Student: How does a small helical binder grip a patch made mostly of leucine and valine, with positive charges at its rim? The target is carbon monoxide dehydrogenase subunit G from Klenkia.

Its sequence is: MPDTYTVTREVLVAAPPAAVHELLVDFRRWREWSPFEDLDPGMQRRYEGSDVGSTYAWSGSTKAGTGRMELVVADPDRVVVHQQNHKPFRTTSTTTFTLVPVDGATRVTWSGSGTQTGLLRLVGRVVPMEKVLGPVFEKGLARLRERAEGRRS

The starting minibinder, 65 residues long, is: MSEKEELLLMIESTISKWEKAAGVKASTKDVVESYIGLWVDEMTVEAAKKYLKGFRKNLKKAEAQ

Backbone model:
């Protein structure tokens, strides 16, 4: 029986939603902010298409894994990505960003959800996915904020 | 070797025994490198001790079956 998880973090960005949005809807730009992109900087990456339906496939070390993302929603206030991991484990997940205007700034929420099976299910019952992904989401959102505000970190 | 590194090795060893007891086919090293490795730099010694205790508790349950 698979176990489900949802991990959510947010940050306030001193920039309009469009400045954040353009960093999210272009997988080529994820290297500017996502800590996941740092796990194997030299890994093979393939980007295809643009806008909704665009894809990003990678193949790296065990830590970075092998997988694929597809951009499925690119609304001004909501970005949704479906992810399939193939190695070291076959899993699926959904990433959702929401962009809510707040007094000239943007509240950005990063939510990741999916299921755990096999050994990951058992390990996840001791070390929840929230403890694994939460800090990574926080670091990525801080970098995303800095990039959208035009700052360098 | 640091205390945290020693605890992580103990966690890996416990998960390996757990894998055998639970009958789940998967690479313990891959689980540690991919899943646990994502936050290992953020993990405190106290958190590592807590998680080791949790893995050992589950191993005892699986061995008792």
């Amino acid at each position: 029986m698979p176990d489900t998880y949802t991990v959510t973090r947010e940050v306030l960005v001193a920039a309009p939603p469009a400045a954040v949005h353009e960093l999210l809807v272009d997988f080529r730009r994820w290297r500017e902010w996502s800590p996941f992109e740092d796990l194997d900087p030299g890994m093979q990456r393939r980007y295809e298409g643009s806008d909704v339906g665009s894809t990003y496939a990678w193949s790296g070390s065990t830590k970075a894994g092998t997988g694929r993302m597809e951009l499925v929603v690119a609304d001004p206030d909501r970005v949704v990505v479906h992810q399939q991991n193939h190695k070291p484990f076959r899993t699926t997940s959904t990433t959702t960003f929401t962009l809510v205007p707040v007094d000239g700034a943007t509240r950005v929420t990063w939510s990741g959800s999916g299921t755990q099976t096999g050994l990951l299910r058992l390990v996840g019952r001791v070390v929840p996915m929230e403890k694994v992904l939460g800090p990574v989401f926080e670091k990525g959102l801080a970098r995303l904020r800095e990039r959208a505000e035009g700052r360098r970190s | 070797m640091s205390e945290k590194e020693e605890l992580l090795l103990m966690i890996e060893s416990t998960i390996s025994k757990w894998e055998k007891a639970a009958g789940v086919k998967a690479s313990t090293k891959d689980v540690v490198e991919s899943y646990i490795g994502l936050w290992v730099d953020e993990m405190t010694v106290e958190a590592a001790k807590k998680y080791l205790k949790g893995f050992r508790k589950n191993l005892k349950k699986a061995e008792a079956q």

Tutor: Nonpolar side chains must fit closely enough to exclude water, while any buried polar group needs a partner. Every structure here is computed, and every change in binding is a prediction rather than a measurement. All substitutions are in the binder, and each variant is built on, and compared with, the best design so far.

Student: What does Trp39Ile do in the second helix?

Tutor: It is predicted to weaken binding. Trp39 lies against target Val127 and Val132. With isoleucine the binder cannot be placed reliably, so lost packing is only a possible explanation. The starting design stays.

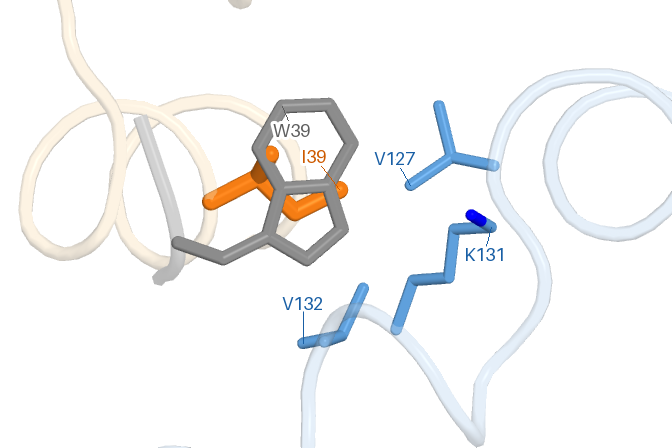
Trp39Ile beside target Val127, Lys131 and Val132, with the old side chain gray, the new one orange and target residues blue. In every panel, a dashed line is a polar contact in that particular model; the text counts only contacts that most of the models share.

Student: And Val31Trp with Glu42Ile, in the same helix?

Tutor: Predicted affinity is lower, and the pair is dropped. Val31 nestles among target Phe89, Leu119, Leu120 and Val123, whereas Glu42 only grazes target Pro135. Tryptophan may crowd that cluster, but the modelled complex is uncertain and neither substitution is tested alone.

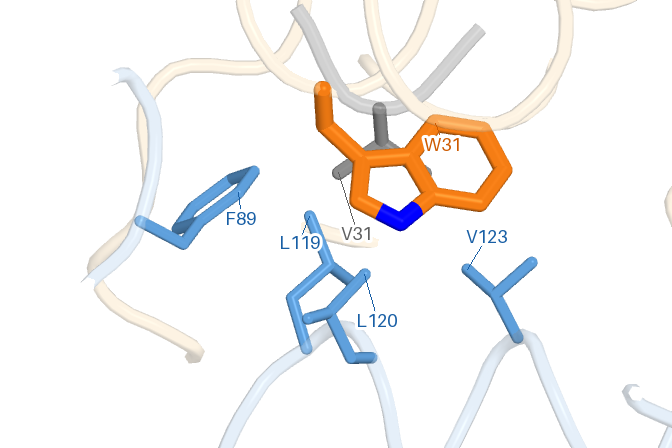
Val31Trp with target Phe89, Leu119, Leu120 and Val123.

Student: What about Tyr35Phe with Leu38Ile, midway along that helix?

Tutor: They are expected to reduce affinity and are not kept. Tyr35 hydrogen-bonds to target Gln116 and the backbone of Val127 and Met129, while its ring lies among nonpolar side chains. Leu38 meets target Phe36, Leu39 and Val132. Phenylalanine lacks the hydroxyl for those bonds, and isoleucine branches closer to the backbone than leucine. Either could matter, and no dependable structure emerges to settle it.

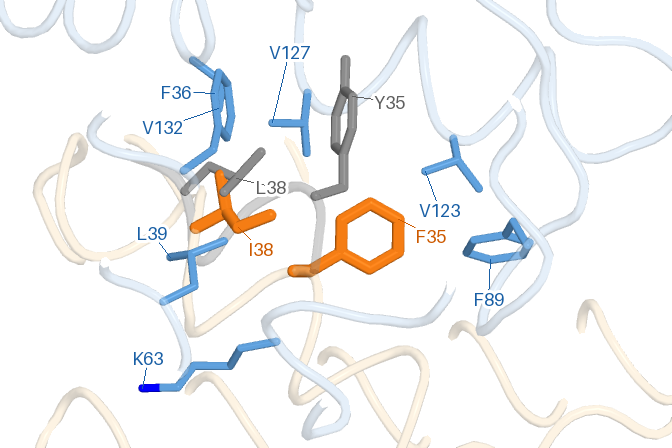
Tyr35Phe and Leu38Ile with target Phe36, Leu39, Lys63, Phe89, Val123, Val127 and Val132.

Student: How do Ala47Glu and Asn58Glu fare together in the third helix?

Tutor: They are predicted to strengthen binding, giving a new best design so far. Ala47 has no lasting contact, but Glu47 forms a salt bridge with target Lys131. Position 58 just brushes target Val126 before and after. Some packing by binder Ile15, Trp18 and Tyr35 is lost. Negative charge plausibly suits the positive rim, although neither glutamate can take the credit alone.

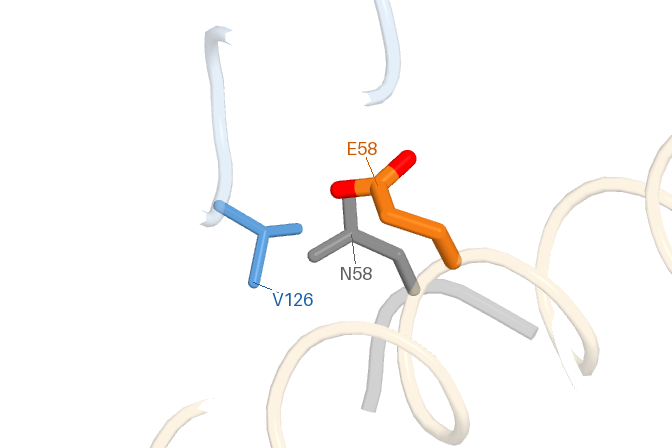
Asn58Glu beside target Val126.

Student: What follows from Ile15Phe in the first helix, with Ala26Tyr in the loop after it?

Tutor: This variant is inferior by the score and is set aside. Ile15 here only skims target Leu119, while Phe15 reaches target Val123. Tyr26 rests on target Leu119 as alanine does. These contacts do not explain the decline.

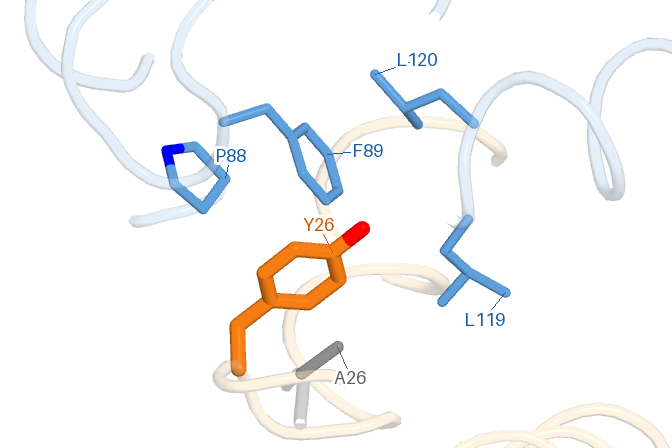
Ala26Tyr with target Pro88, Phe89, Leu119 and Leu120.

Student: And Asp30Ala, early in the second helix?

Tutor: Predicted affinity is about the same, so aspartate stays. Asp30 touches target Thr62 and Pro88, and alanine touches target Pro88 and Phe89. The carboxylate appears to add little here.

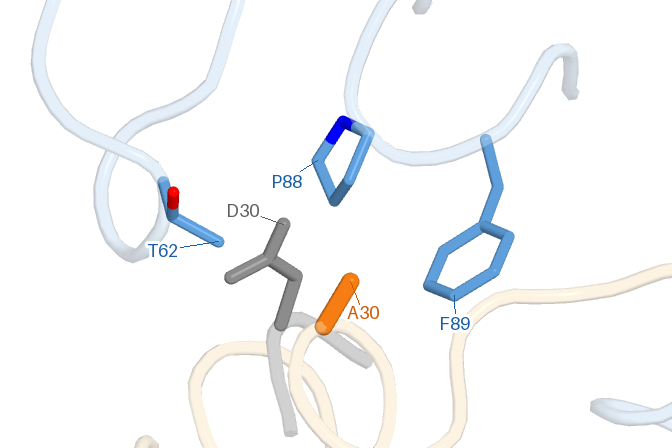
Asp30Ala with target Thr62, Pro88 and Phe89.

Student: What happens with Tyr35His plus Phe55Trp?

Tutor: Predicted affinity is far lower, and both are discarded. Phe55, in the third helix, covers target Val123, Val126 and Val127, next to the site of Tyr35. Histidine is shorter and more polar than tyrosine and may miss target Gln116, while tryptophan may fit the valines poorly. With two substitutions and no trustworthy placement of the binder, the cause remains open.

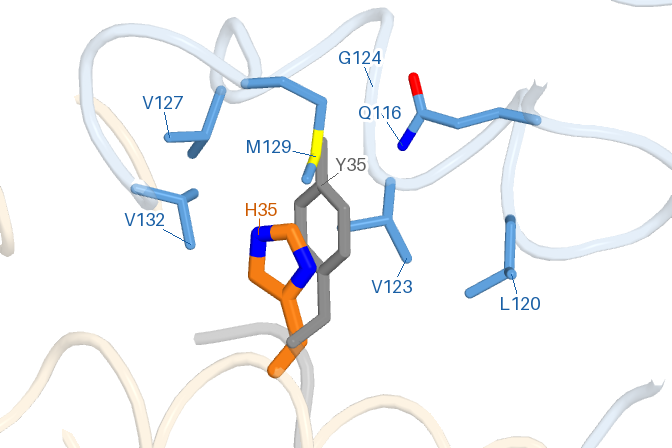
Tyr35His with target Gln116, Leu120, Val123, Gly124, Val127, Met129 and Val132.

Student: What does Trp39Ile do in the design carrying Glu47 and Glu58?

Tutor: Here it is expected to enhance affinity, and it is carried forward. Tryptophan contacts target Val127, Lys131 and Val132, whereas isoleucine keeps only Val132, and binder Leu38 loses target Phe36. The contacts do not account for the gain. Since the same substitution is predicted to harm the starting design, its effect seems to depend on the added glutamates.

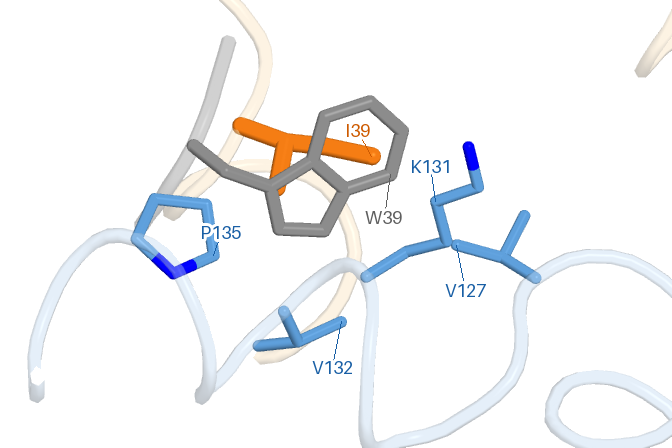
Trp39Ile with target Val127, Lys131, Val132 and Pro135.

Student: How about Thr28Ala, near the start of the second helix?

Tutor: It is predicted to be helpful and is kept. Both residues make only glancing contact with target Leu119. Alanine generally favors a helix more than threonine does, so the benefit may lie within the binder.

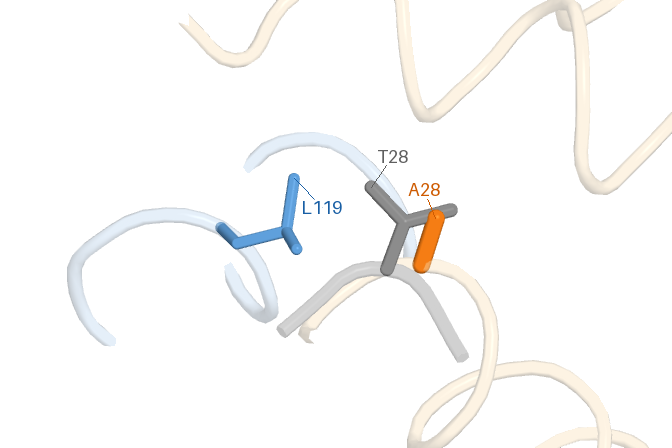
Thr28Ala beside target Leu119.

Student: And Val40Pro, further along that helix?

Tutor: That is predicted to be harmful, so valine remains. Val40 has no persistent contact, while proline meets target Pro135. Proline lacks the backbone hydrogen used in helical hydrogen bonds, and distortion may outweigh the added contact.

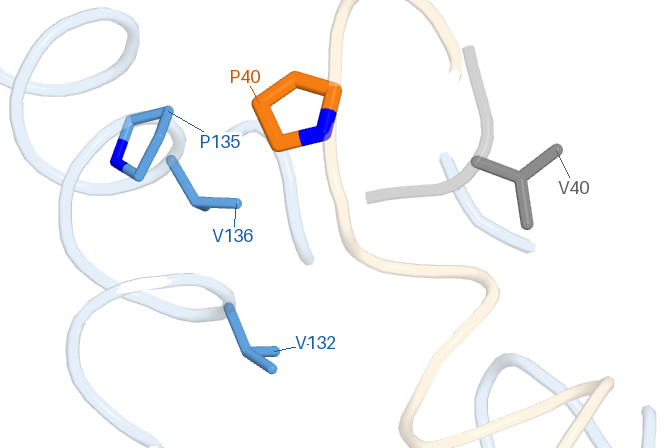
Val40Pro, with the old binder laid onto the new pose, near target Val132, Pro135 and Val136.

Student: What does Glu19Ala do in the first helix?

Tutor: Predicted affinity is higher, and alanine joins the best design so far. Either residue only grazes target Leu119 in this comparison, and binder Tyr51 loses its contact with target Val126. The contacts offer no clear reason, though removing a charge beside a leucine may make that surface easier to bury.

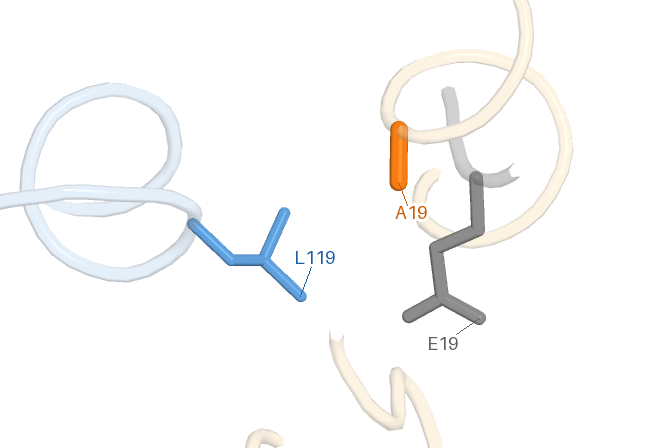
Glu19Ala beside target Leu119.

Student: And next door, Trp18Ile?

Tutor: It is superior by the score and is retained. Tryptophan spans target Leu122, Val123 and Val126. Isoleucine touches only Leu122, but binder Glu58 now settles against target Val126. The smaller side chain may let the third helix sit closer.

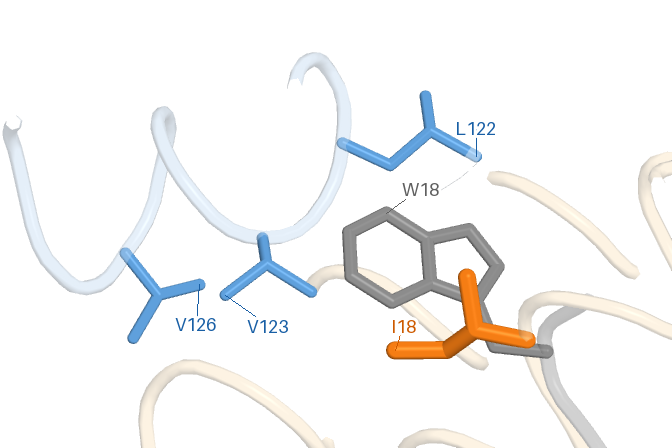
Trp18Ile with target Leu122, Val123 and Val126.

Student: What about Ile15Gly, a helical turn earlier?

Tutor: It is expected to reduce affinity, so isoleucine stays. Ile15 now lies against target Leu119 and Val123, whereas glycine scarcely reaches Leu119. Binder Glu58 also loses target Val126. Glycine removes nonpolar surface and tends to loosen helices, and both effects could contribute.

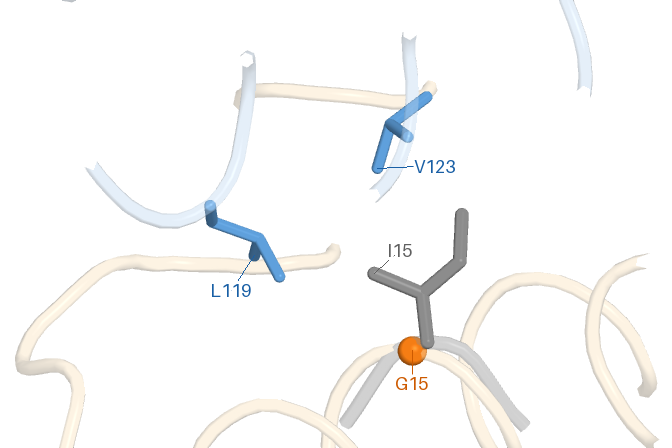
Ile15Gly with target Leu119 and Val123.

Student: How does Glu33Ser fare in the second helix?

Tutor: It is predicted to be harmless, but offers no clear gain and is not adopted. Both side chains touch target Thr62, suggesting that this contact needs neither length nor charge.

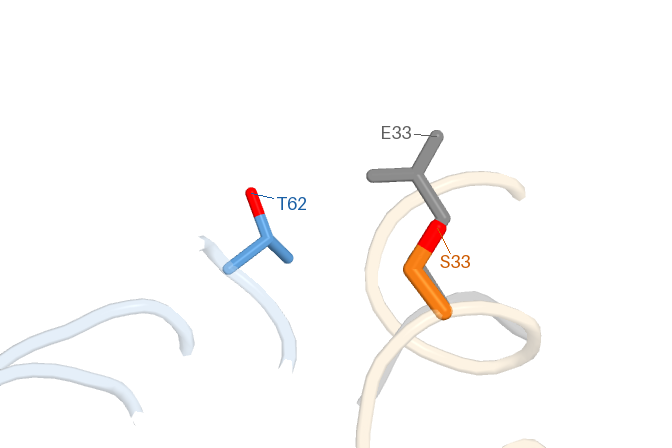
Glu33Ser beside target Thr62.

Student: And its neighbor, Ser34Ala?

Tutor: Predicted binding is essentially unchanged, and serine remains. Alanine preserves the contacts with target Thr62 and Pro88, so the hydroxyl seems dispensable.

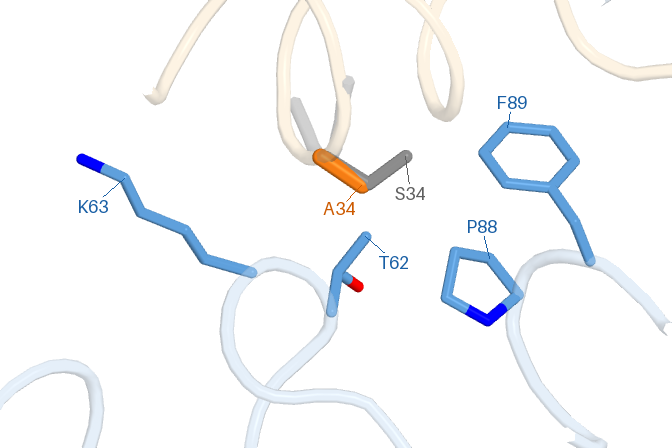
Ser34Ala with target Thr62, Lys63, Pro88 and Phe89.

Student: What comes of Ala19Phe together with Glu58Trp?

Tutor: The pair is predicted to weaken binding greatly and is rejected. Phe19 rests on target Leu119 as alanine does. Glu58 by now lies against target Arg125 and Val126 and forms a salt bridge with the arginine. Tryptophan gives these up for target Leu122 and Val123. Meanwhile binder Ile15 loses target Leu119 and Val123, and binder Ile18 loses target Leu122. The added bulk may push the first helix away, but the blame cannot be assigned to either ring alone.

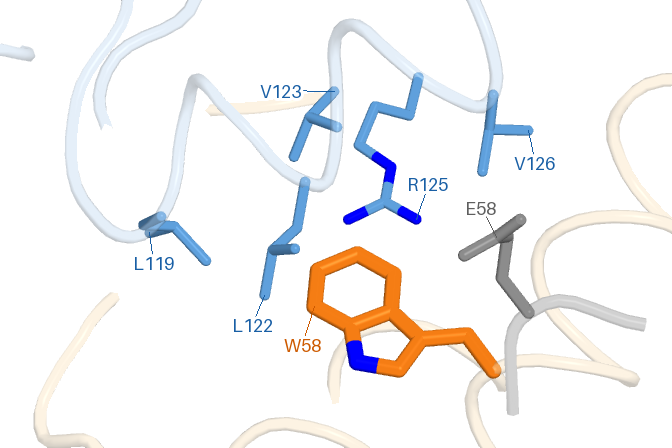
Glu58Trp with target Leu119, Leu122, Val123, Arg125 and Val126.

Student: Which design is best overall?

Tutor: The one carrying Trp18Ile, Glu19Ala, Thr28Ala, Trp39Ile, Ala47Glu and Asn58Glu. Its predicted affinity is far higher than that of the start, and its interface is modelled with confidence.

Its sequence is: MSEKEELLLMIESTISKIAKAAGVKASAKDVVESYIGLIVDEMTVEEAKKYLKGFRKELKKAEAQ

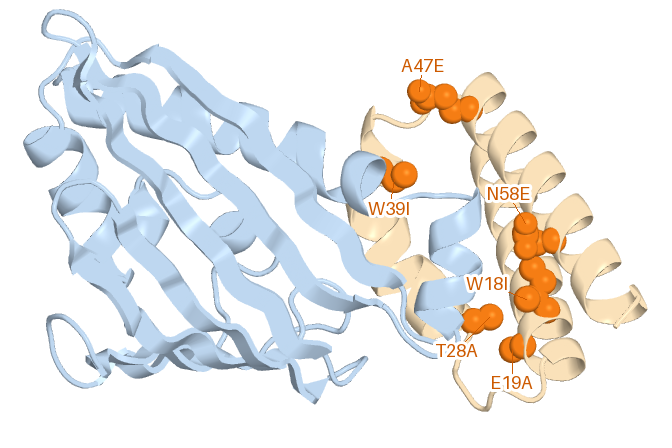
The whole final complex, with the target pale blue, the binder pale orange and side chains that differ from the start as orange spheres.

Student: So what does this target want from a binder?

Tutor: The predictions favor a closely fitted nonpolar face with tyrosine at its center. Binder Tyr35 both packs and hydrogen-bonds, reaching target Gln116 and the nearby backbone. Around it, binder Val31, Leu38 and Ile39 supply aliphatic surface, while the rings of Tyr51 and Phe55 cover target Val126 and Val127. Several of these are varied only in pairs or not at all, so their individual needs are inferred. Along the target helix bearing Leu119 and Leu122, the favored binder residues are isoleucine at 15 and 18 and alanine at 19 and 28.

At the rim, glutamates at binder positions 47 and 58 are favored as a pair, though only the salt bridge from Glu58 to target Arg125 appears in the final model. Binder positions 30, 33 and 34 each tolerate a smaller side chain. The predictions argue against glycine at 15, proline at 40, and the combinations that replace Tyr35 or bring large rings to positions 15, 19, 26, 31, 55 or 58. More contact does not always mean higher predicted affinity, and the preference at position 39 depends on the rest of the binder.